# Side-chain changes in a nanobody directed at an anti-anti-sigma factor

The nanobody covers a surface of helices and adjoining loops on an anti-anti-sigma regulatory factor from Gammaproteobacteria. Exposed leucine and isoleucine side chains lie there among polar and charged groups.

Target sequence: MSVETKSSTDGSVTISIRGQFDFGVVNQFRKAYEAHPQARSFCVDMRQTVRIDSSALGMLLNMRLYLGGNRAKIRIINCSNEIRKIFEIAKFEKSFIIESDADVL

Starting nanobody sequence: EVQLVESGGGLVKPGGSLRLSCAASGFTIRGYMMAWFRQAPGKEREFVSAILAGVITFYADSVKGRFTISRDNAKNSLYLQMNSLRAEDTAVYYCAAVGYLTAGFGKPESVDYWGQGTLVTVSS

Predicted complex (target, then binder):
Amino acid sequence: MSVETKSSTDGSVTISIRGQFDFGVVNQFRKAYEAHPQARSFCVDMRQTVRIDSSALGMLLNMRLYLGGNRAKIRIINCSNEIRKIFEIAKFEKSFIIESDADVL
Amino acid sequence: EVQLVESGGGLVKPGGSLRLSCAASGFTIRGYMMAWFRQAPGKEREFVSAILAGVITFYADSVKGRFTISRDNAKNSLYLQMNSLRAEDTAVYYCAAVGYLTAGFGKPESVDYWGQGTLVTVSS
């Protein structure tokens, strides 16, 4: 499992999570968004995310709180259908922009 | 060895209250969805309540407004406050832990670890 970060010229930061999104990456994930205080928006790319646990949902909520709550602009992209259903049960569409497939740009 | 040990069950009159505890050992509950299920005599084990992401709570319709789930990560423990108890709440109550989530994470088959149960009897 790994957490990788890329900055884009439009001021967005993409955090890519490979493998298990679980408590084992909590420090890596926190550092990924805390290291970019100038970012205009964040995108969490789950294309290579295999499974999530309860703490992954907590880490996303903590990220949102850190970035200003309702002011935070966080997209979650490339979720599997299983993970999208978990987000729906948790009502994450109220707090995040969730996209199953990212548009090619 | 992973263990979940429930306590706090007993006999209580209708309208009474009980507080159940579940002490976890062999793993940290911090990464798990923690839940309570119950099984009345002759019935299937049914969902009661869960706490997800430390803050998102779910309740079966039959217990909403009467039961409150909580957890204490420092004590590695899960709790269920049961108020306004009714005869139909009589059951063995089980602590449960779910590691990796699936779309069916509220069902018994998704549970990774079960406790041995604590009996709650609500009777005049």
């Amino acid at each position: 499992m790994s957490v990788e970060t890329k900055s884009s010229t439009d001021g967005s930061v993409t955090i890519s999570i490979r493998g298990q999104f679980d408590f084992g990456v909590v420090n890596q994930f926190r550092k990924a968004y805390e290291a970019h205080p100038q970012a205009r928006s964040f995108c969490v790319d789950m294309r290579q995310t295999v499974r999530i646990d309860s703490s992954a949902l907590g880490m996303l909520l903590n990220m949102r709180l850190y970035l200003g709550g309702n002011r935070a602009k966080i997209r979650i992209i490339n979720c599997s259908n299983e993970i999208r259903k978990i987000f729906e049960i948790a009502k994450f569409e109220k707090s995040f922009i969730i996209e199953s497939d990212a548009d090619v740009l | 060895e992973v263990q979940l040990v429930e306590s706090g069950g007993g006999l209580v009159k209708p309208g009474g209250s009980l507080r159940l505890s579940c002490a976890a050992s062999g793993f940290t509950i911090r990464g798990y969805m923690m839940a309570w299920f119950r099984q009345a005599p002759g019935k299937e084990r049914e969902f009661v309540s869960a706490i997800l992401a430390g803050v998102i709570t779910f309740y079966a319709d039959s217990v909403k407004g009467r039961f409150t789930i909580s957890r204490d990560n420092a004590k590695n423990s899960l709790y269920l406050q049961m108020n306004s108890l009714r005869a139909e709440d009589t059951a063995v109550y089980y602590c449960a832990a779910v590691g990796y989530l699936t779309a069916g994470f509220g069902k018994p088959e998704s549970v990774d670890y079960w406790g041995q149960g604590t009996l709650v009897t609500v009777s005049s």

Residues are numbered sequentially along each chain, without an antibody numbering scheme, and every change is made in the binder. All structures and effects are computed rather than measured, with each effect drawn from a comparison of predicted interfaces.

## 1. Positions 31 and 99

This variant changes G to Q at position 31 in CDR1 and G to Y at position 99 in CDR3. Both glycines only graze the target around D53 and S54. Predicted affinity decreases, so the starting design remains the running best. Y99 hydrogen-bonds to target D53 and Q31 meets target F23, but binder R30 and L52 lose their packing on target F23 and S54, respectively. The added bulk may displace them.

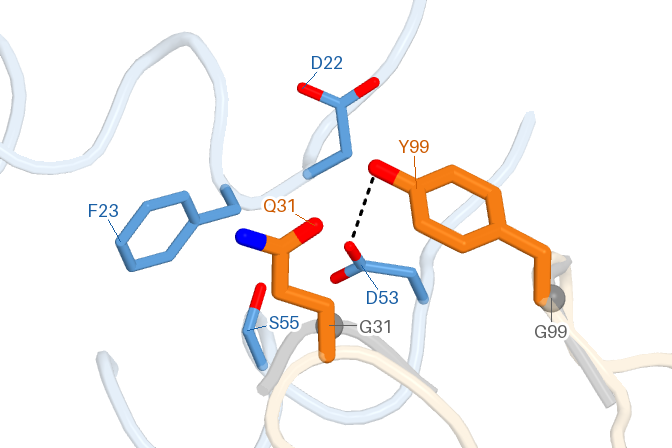
G to Q at position 31 and G to Y at position 99 near target F23 and D53, with old side chains gray, new ones orange and target residues blue. Throughout, dashed lines are the polar contacts of just the one model drawn; the discussion ignores those that don't recur across predictions.

## 2. Positions 28 and 99

The changes are T to S at position 28, which has no stable target contact, and G to K at position 99, beside target D53. The pair is expected to enhance affinity and is carried forward. K99 forms a salt bridge with target D53, and binder L101 gains packing on target I52. Since S28 stays out of contact, charge pairing is the likelier cause, though it is not isolated.

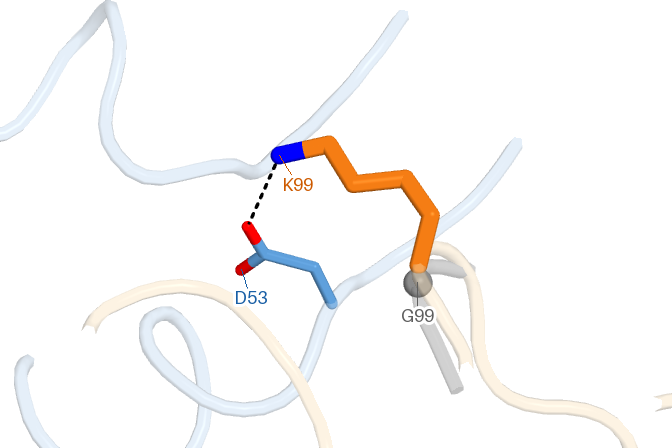
G to K at position 99, with target D53.

## 3. Positions 99 and 102

K to R at position 99 alters the partner of target D53, while T to Y at position 102 enlarges a CDR3 residue that skims target E82 and I86. The calculation disfavors the variant. R99 bridges to both target D22 and D53, and Y102 remains peripheral, so the contacts do not explain the loss.

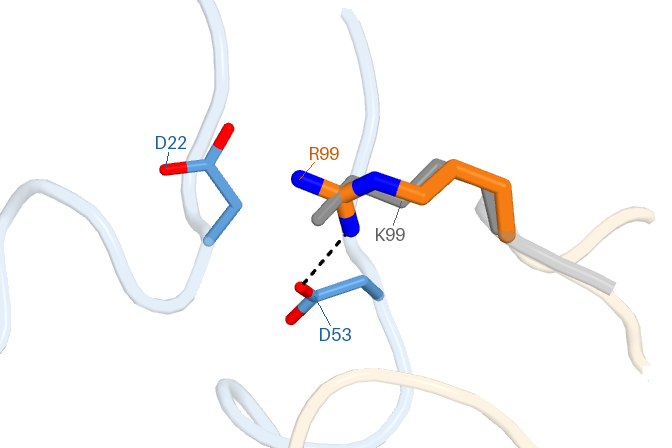
K to R at position 99, with target D22 and D53.

## 4. Positions 33, 53 and 103

M to Q at position 33, marginally in contact with target S54, accompanies A to Q at position 53 in CDR2 and A to Y at position 103 in CDR3. The alanines make backbone hydrogen bonds to target S54 and E82 and rest on target L57 and K85, respectively. Predicted affinity decreases sharply, and the binder cannot be placed reliably. Larger side chains may not fit where the backbone approaches so closely.

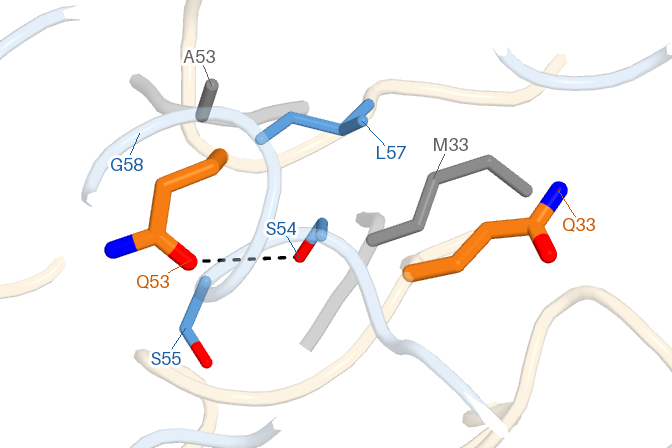
M to Q at position 33 and A to Q at position 53, with target S54 and L57.

## 5. Positions 100 and 102

Y to H at position 100 is paired with T to M at position 102, at the interface margin. Y100 lies against target Q20, D22, R51 and D53 and hydrogen-bonds to D22. The result is computed to be highly unfavorable, with no dependable binding geometry. The smaller histidine ring may fail to span these loop residues.

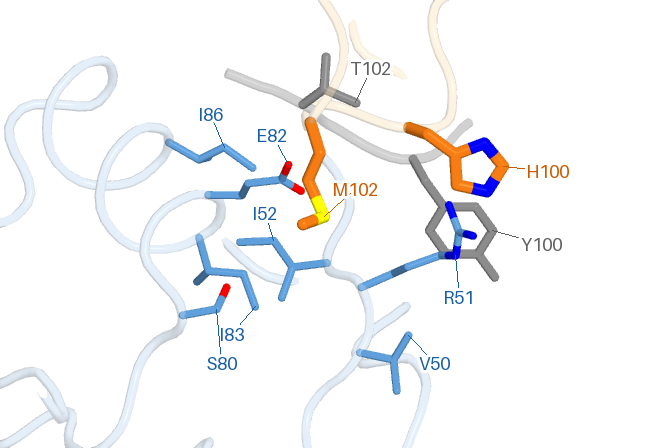
Y to H at position 100 and T to M at position 102, with target R51, I52, E82 and I86.

## 6. Positions 31, 100 and 103

This variant combines G to R at position 31, Y to F at position 100 and A to G at position 103. G31 lies near target S54, while Y100 and A103 hydrogen-bond to target D22 and E82, respectively. The set is predicted to be strongly deleterious. R31 reaches target F23, but both hydrogen bonds disappear. Phenylalanine lacks the tyrosine hydroxyl, and glycine may loosen the loop.

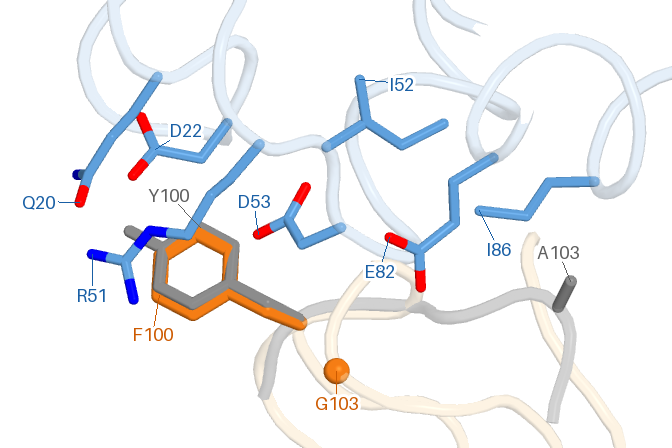
Y to F at position 100 and A to G at position 103, with target D22, R51 and E82.

## 7. Positions 31, 102 and 105

G to K at position 31 and T to L at position 102 replace lightly contacting residues, and F to M at position 105 replaces a CDR3 ring resting on target I89. Together they are expected to reduce affinity greatly. K31 meets target F23, L102 stays marginal and M105 still contacts target I89, which leaves the cause unclear.

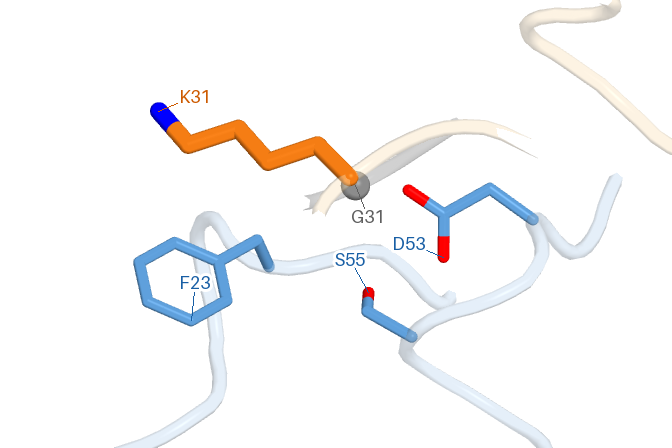
G to K at position 31, with target F23, D53 and S55.

## 8. Positions 32, 53 and 58

The changes are Y to A at position 32, A to G at position 53 and F to L at position 58. Y32 grazes target S54, A53 contacts target S54 and L57, and F58 leans on target I89. Predicted affinity increases, making this the running best.

Binder G31 and G53 now hydrogen-bond to the backbone of target S54, and binder I56 packs against target L61. Meanwhile, L58 only brushes target I89 and the K99 salt bridge is lost. Smaller side chains plausibly let the backbones approach, although no single change can be credited.

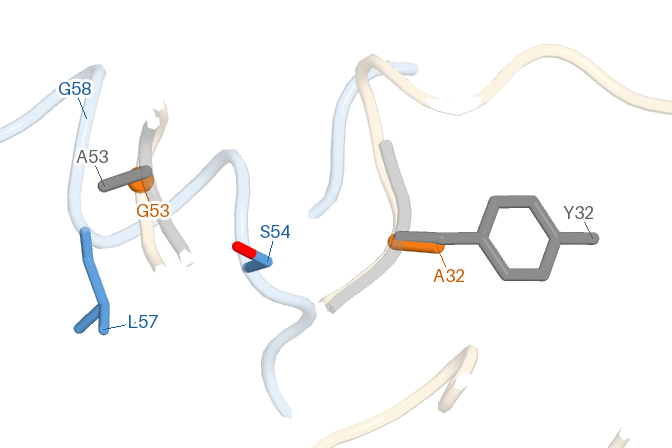
Y to A at position 32 and A to G at position 53, with target S54, L57 and G58.

## 9. Positions 31, 32 and 100

G to Y at position 31 and A to H at position 32 enlarge residues facing target S54, while Y to S at position 100 removes the ring beside target D22 and R51. The calculation strongly disfavors the variant and leaves its placement uncertain. Crowding at target S54 and lost aromatic packing are both plausible causes.

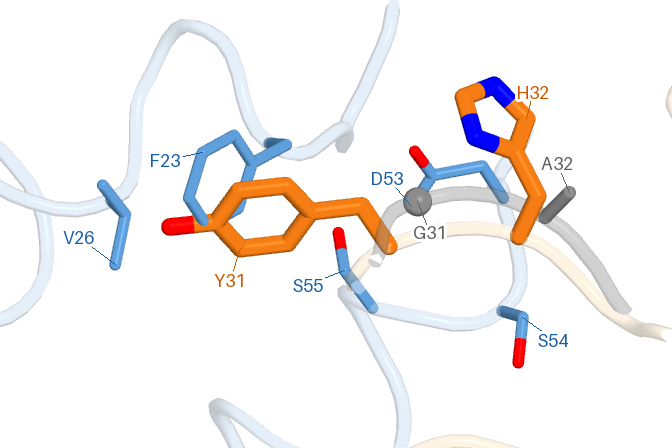
G to Y at position 31 and A to H at position 32, overlaid on the earlier design's pose, with target F23, D53 and S54.

## 10. Positions 53 and 101

G to S at position 53, a backbone partner of target S54, comes with L to V at position 101 in CDR3. L101 pairs its backbone with target I52 and nestles among target I52, D53, S54, L57 and I86. A large decrease in affinity is predicted. S53 loses the backbone-to-backbone bond, V101 misses target L57, and binder F105 leaves target I86. Valine is probably too short for this hydrophobic patch.

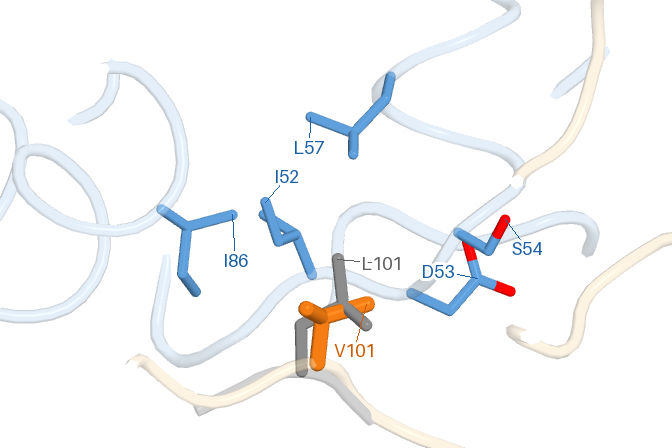
L to V at position 101, with target I52, L57 and I86.

## 11. Positions 100, 103 and 105

CDR3 receives Y to R at position 100, A to P at position 103 and F to W at position 105. The original residues cover the target from D22 through E82 to I89. The combination is computed to be very unfavorable, and no trustworthy complex emerges. Among several possible causes, proline lacks the backbone NH that could bond to target E82.

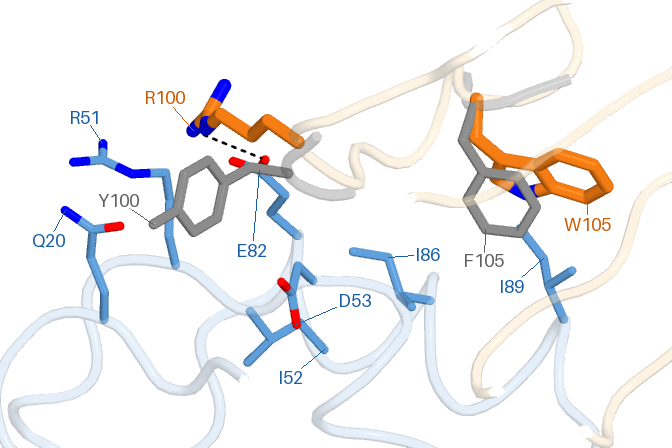
Y to R at position 100 and F to W at position 105, with target R51, D53, I86 and I89.

## 12. Positions 56 and 101

I to M at position 56 alters the CDR2 contact with target L61, and L to T at position 101 alters the contact with target I52, L57 and I86. Predicted affinity falls steeply, and the binding mode is unresolved. Short, polar threonine is probably a poor match for these nonpolar neighbors.

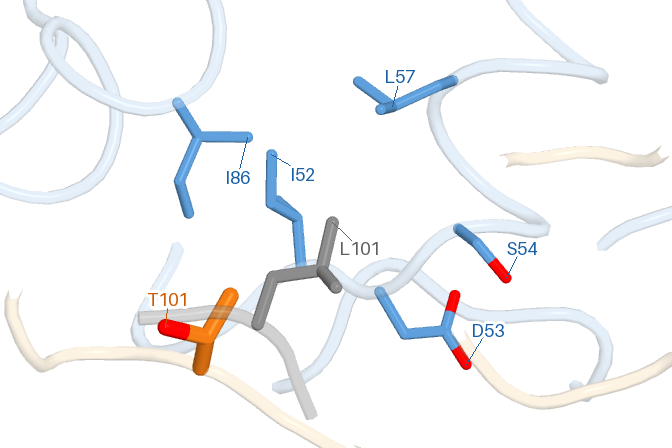
L to T at position 101, with target I52, L57 and I86.

## 13. Positions 104 and 106

G to E at position 104 and G to L at position 106 replace CDR3 glycines with no lasting target contact. The pair is predicted to be beneficial and joins the running best. E104 stays clear of the target and L106 only brushes target I89, so contacts explain little. Replacing flexible glycines may steady the loop.

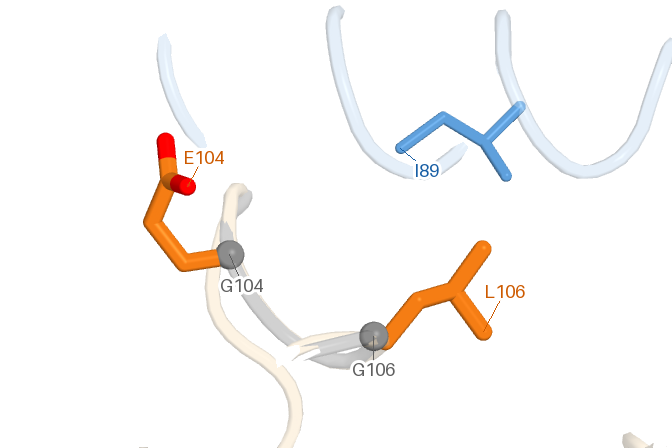
G to E at position 104 and G to L at position 106, with target I89.

## 14. Positions 102 and 103

T to F at position 102, on the fringe of target E82 and I86, accompanies A to S at position 103, which contacts target E82 and K85. The variant is expected to reduce affinity. S103 adds a hydrogen bond to target E82 and F102 remains marginal, so the contacts offer no clear reason.

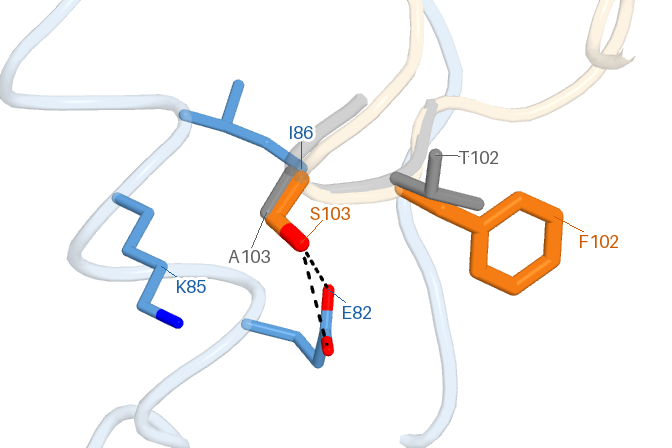
T to F at position 102 and A to S at position 103, with target E82, K85 and I86.

## 15. Positions 102 and 105

Here T to V at position 102, a peripheral site, joins F to W at position 105, whose ring covers target I86 and I89. The pair is strongly disfavored by the calculation. W105 keeps only target I89, suggesting that the larger ring fits poorly, though losing the threonine hydroxyl could also matter.

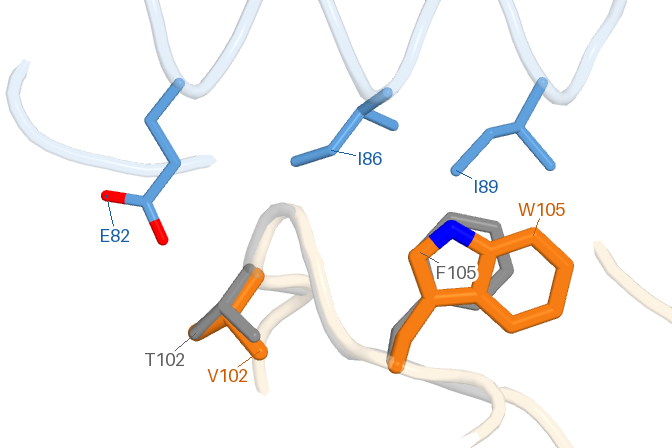
T to V at position 102 and F to W at position 105, with target E82, I86 and I89.

## 16. Positions 30 and 103

The changes are R to I at position 30, which lies against target F23, and A to Q at position 103, next to target E82 and K85. They are predicted to be neutral and are not retained. I30 preserves the packing, while Q103 keeps the backbone bond and adds a hydrogen bond to target K85. That bond may merely replace one with water.

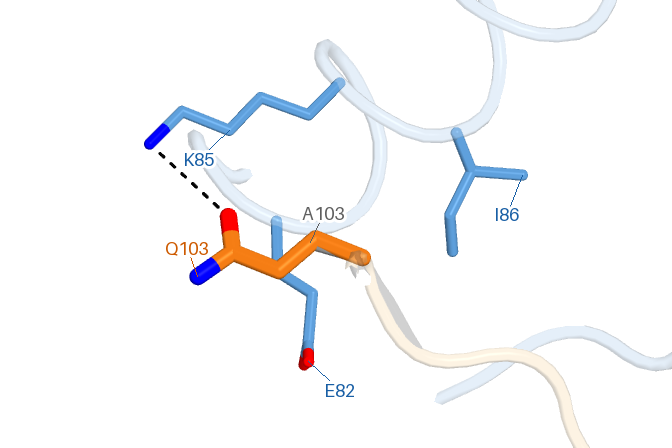
A to Q at position 103, with target E82, K85 and I86.

## 17. Positions 101 and 102

L to N at position 101 replaces the side chain between target L57 and I86, and T to E at position 102 replaces one grazing target E82. The calculation finds this severely deleterious and yields no reliable docked arrangement. Burying a polar amide and placing like charges together may both be costly.

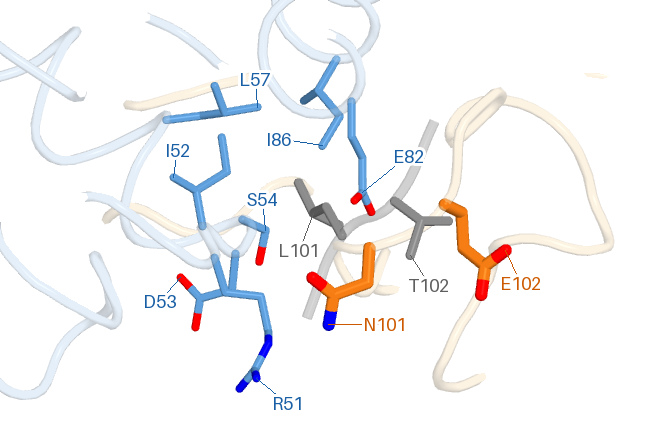
L to N at position 101 and T to E at position 102, with target I52, L57, E82 and I86.

## 18. Positions 55 and 105

V to I at position 55 extends a CDR2 residue just reaching target L61, and F to D at position 105 replaces the ring on target I86 and I89. Predicted affinity decreases. Binder I55 and I56 gain packing on target L61 and A90, respectively, but D105 makes no stable contact. Uncovering the target isoleucines probably outweighs those gains.

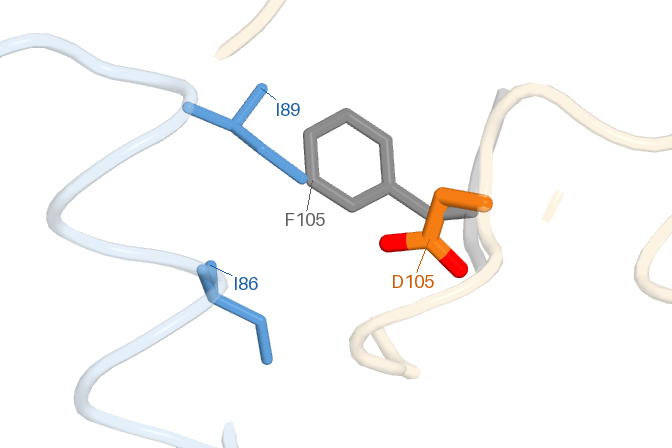
F to D at position 105, with target I86 and I89.

## The overall best design and what the predictions favor

Variant 13 is the overall best, with a confidently modelled interface and much higher predicted affinity than the start. It carries S28 and K99 from variant 2, A32, G53 and L58 from variant 8, and its own E104 and L106.

Final sequence: EVQLVESGGGLVKPGGSLRLSCAASGFSIRGAMMAWFRQAPGKEREFVSAILGGVITLYADSVKGRFTISRDNAKNSLYLQMNSLRAEDTAVYYCAAVKYLTAEFLKPESVDYWGQGTLVTVSS

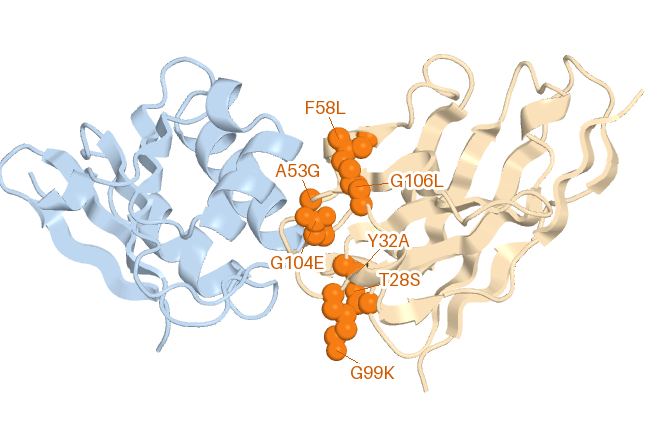
The final complex, with the target pale blue, the binder pale orange and side chains that differ from the start as orange spheres.

The predictions favor an interface carried by CDR3. It has tyrosine at position 100 to cover the target loops and bond to target D22, leucine at 101 to reach target I52, L57 and I86, and phenylalanine at 105 over target I86 and I89. Position 103 supplies a backbone bond to target E82, and alanine suffices there. Glycines at binder positions 31 and 53 suit the close approach to target S54, flanked by binder R30 on target F23 and binder L52 and I56 on target L57 and L61.

The predictions disfavor variants that replace Y100 or F105, shorten L101 or make it polar, or add bulk at position 31. Because changes come in groups, these preferences are inferences. Extra salt bridges and side-chain hydrogen bonds do not reliably raise predicted affinity, and close backbone fit with well-sized hydrophobic side chains appears to matter more.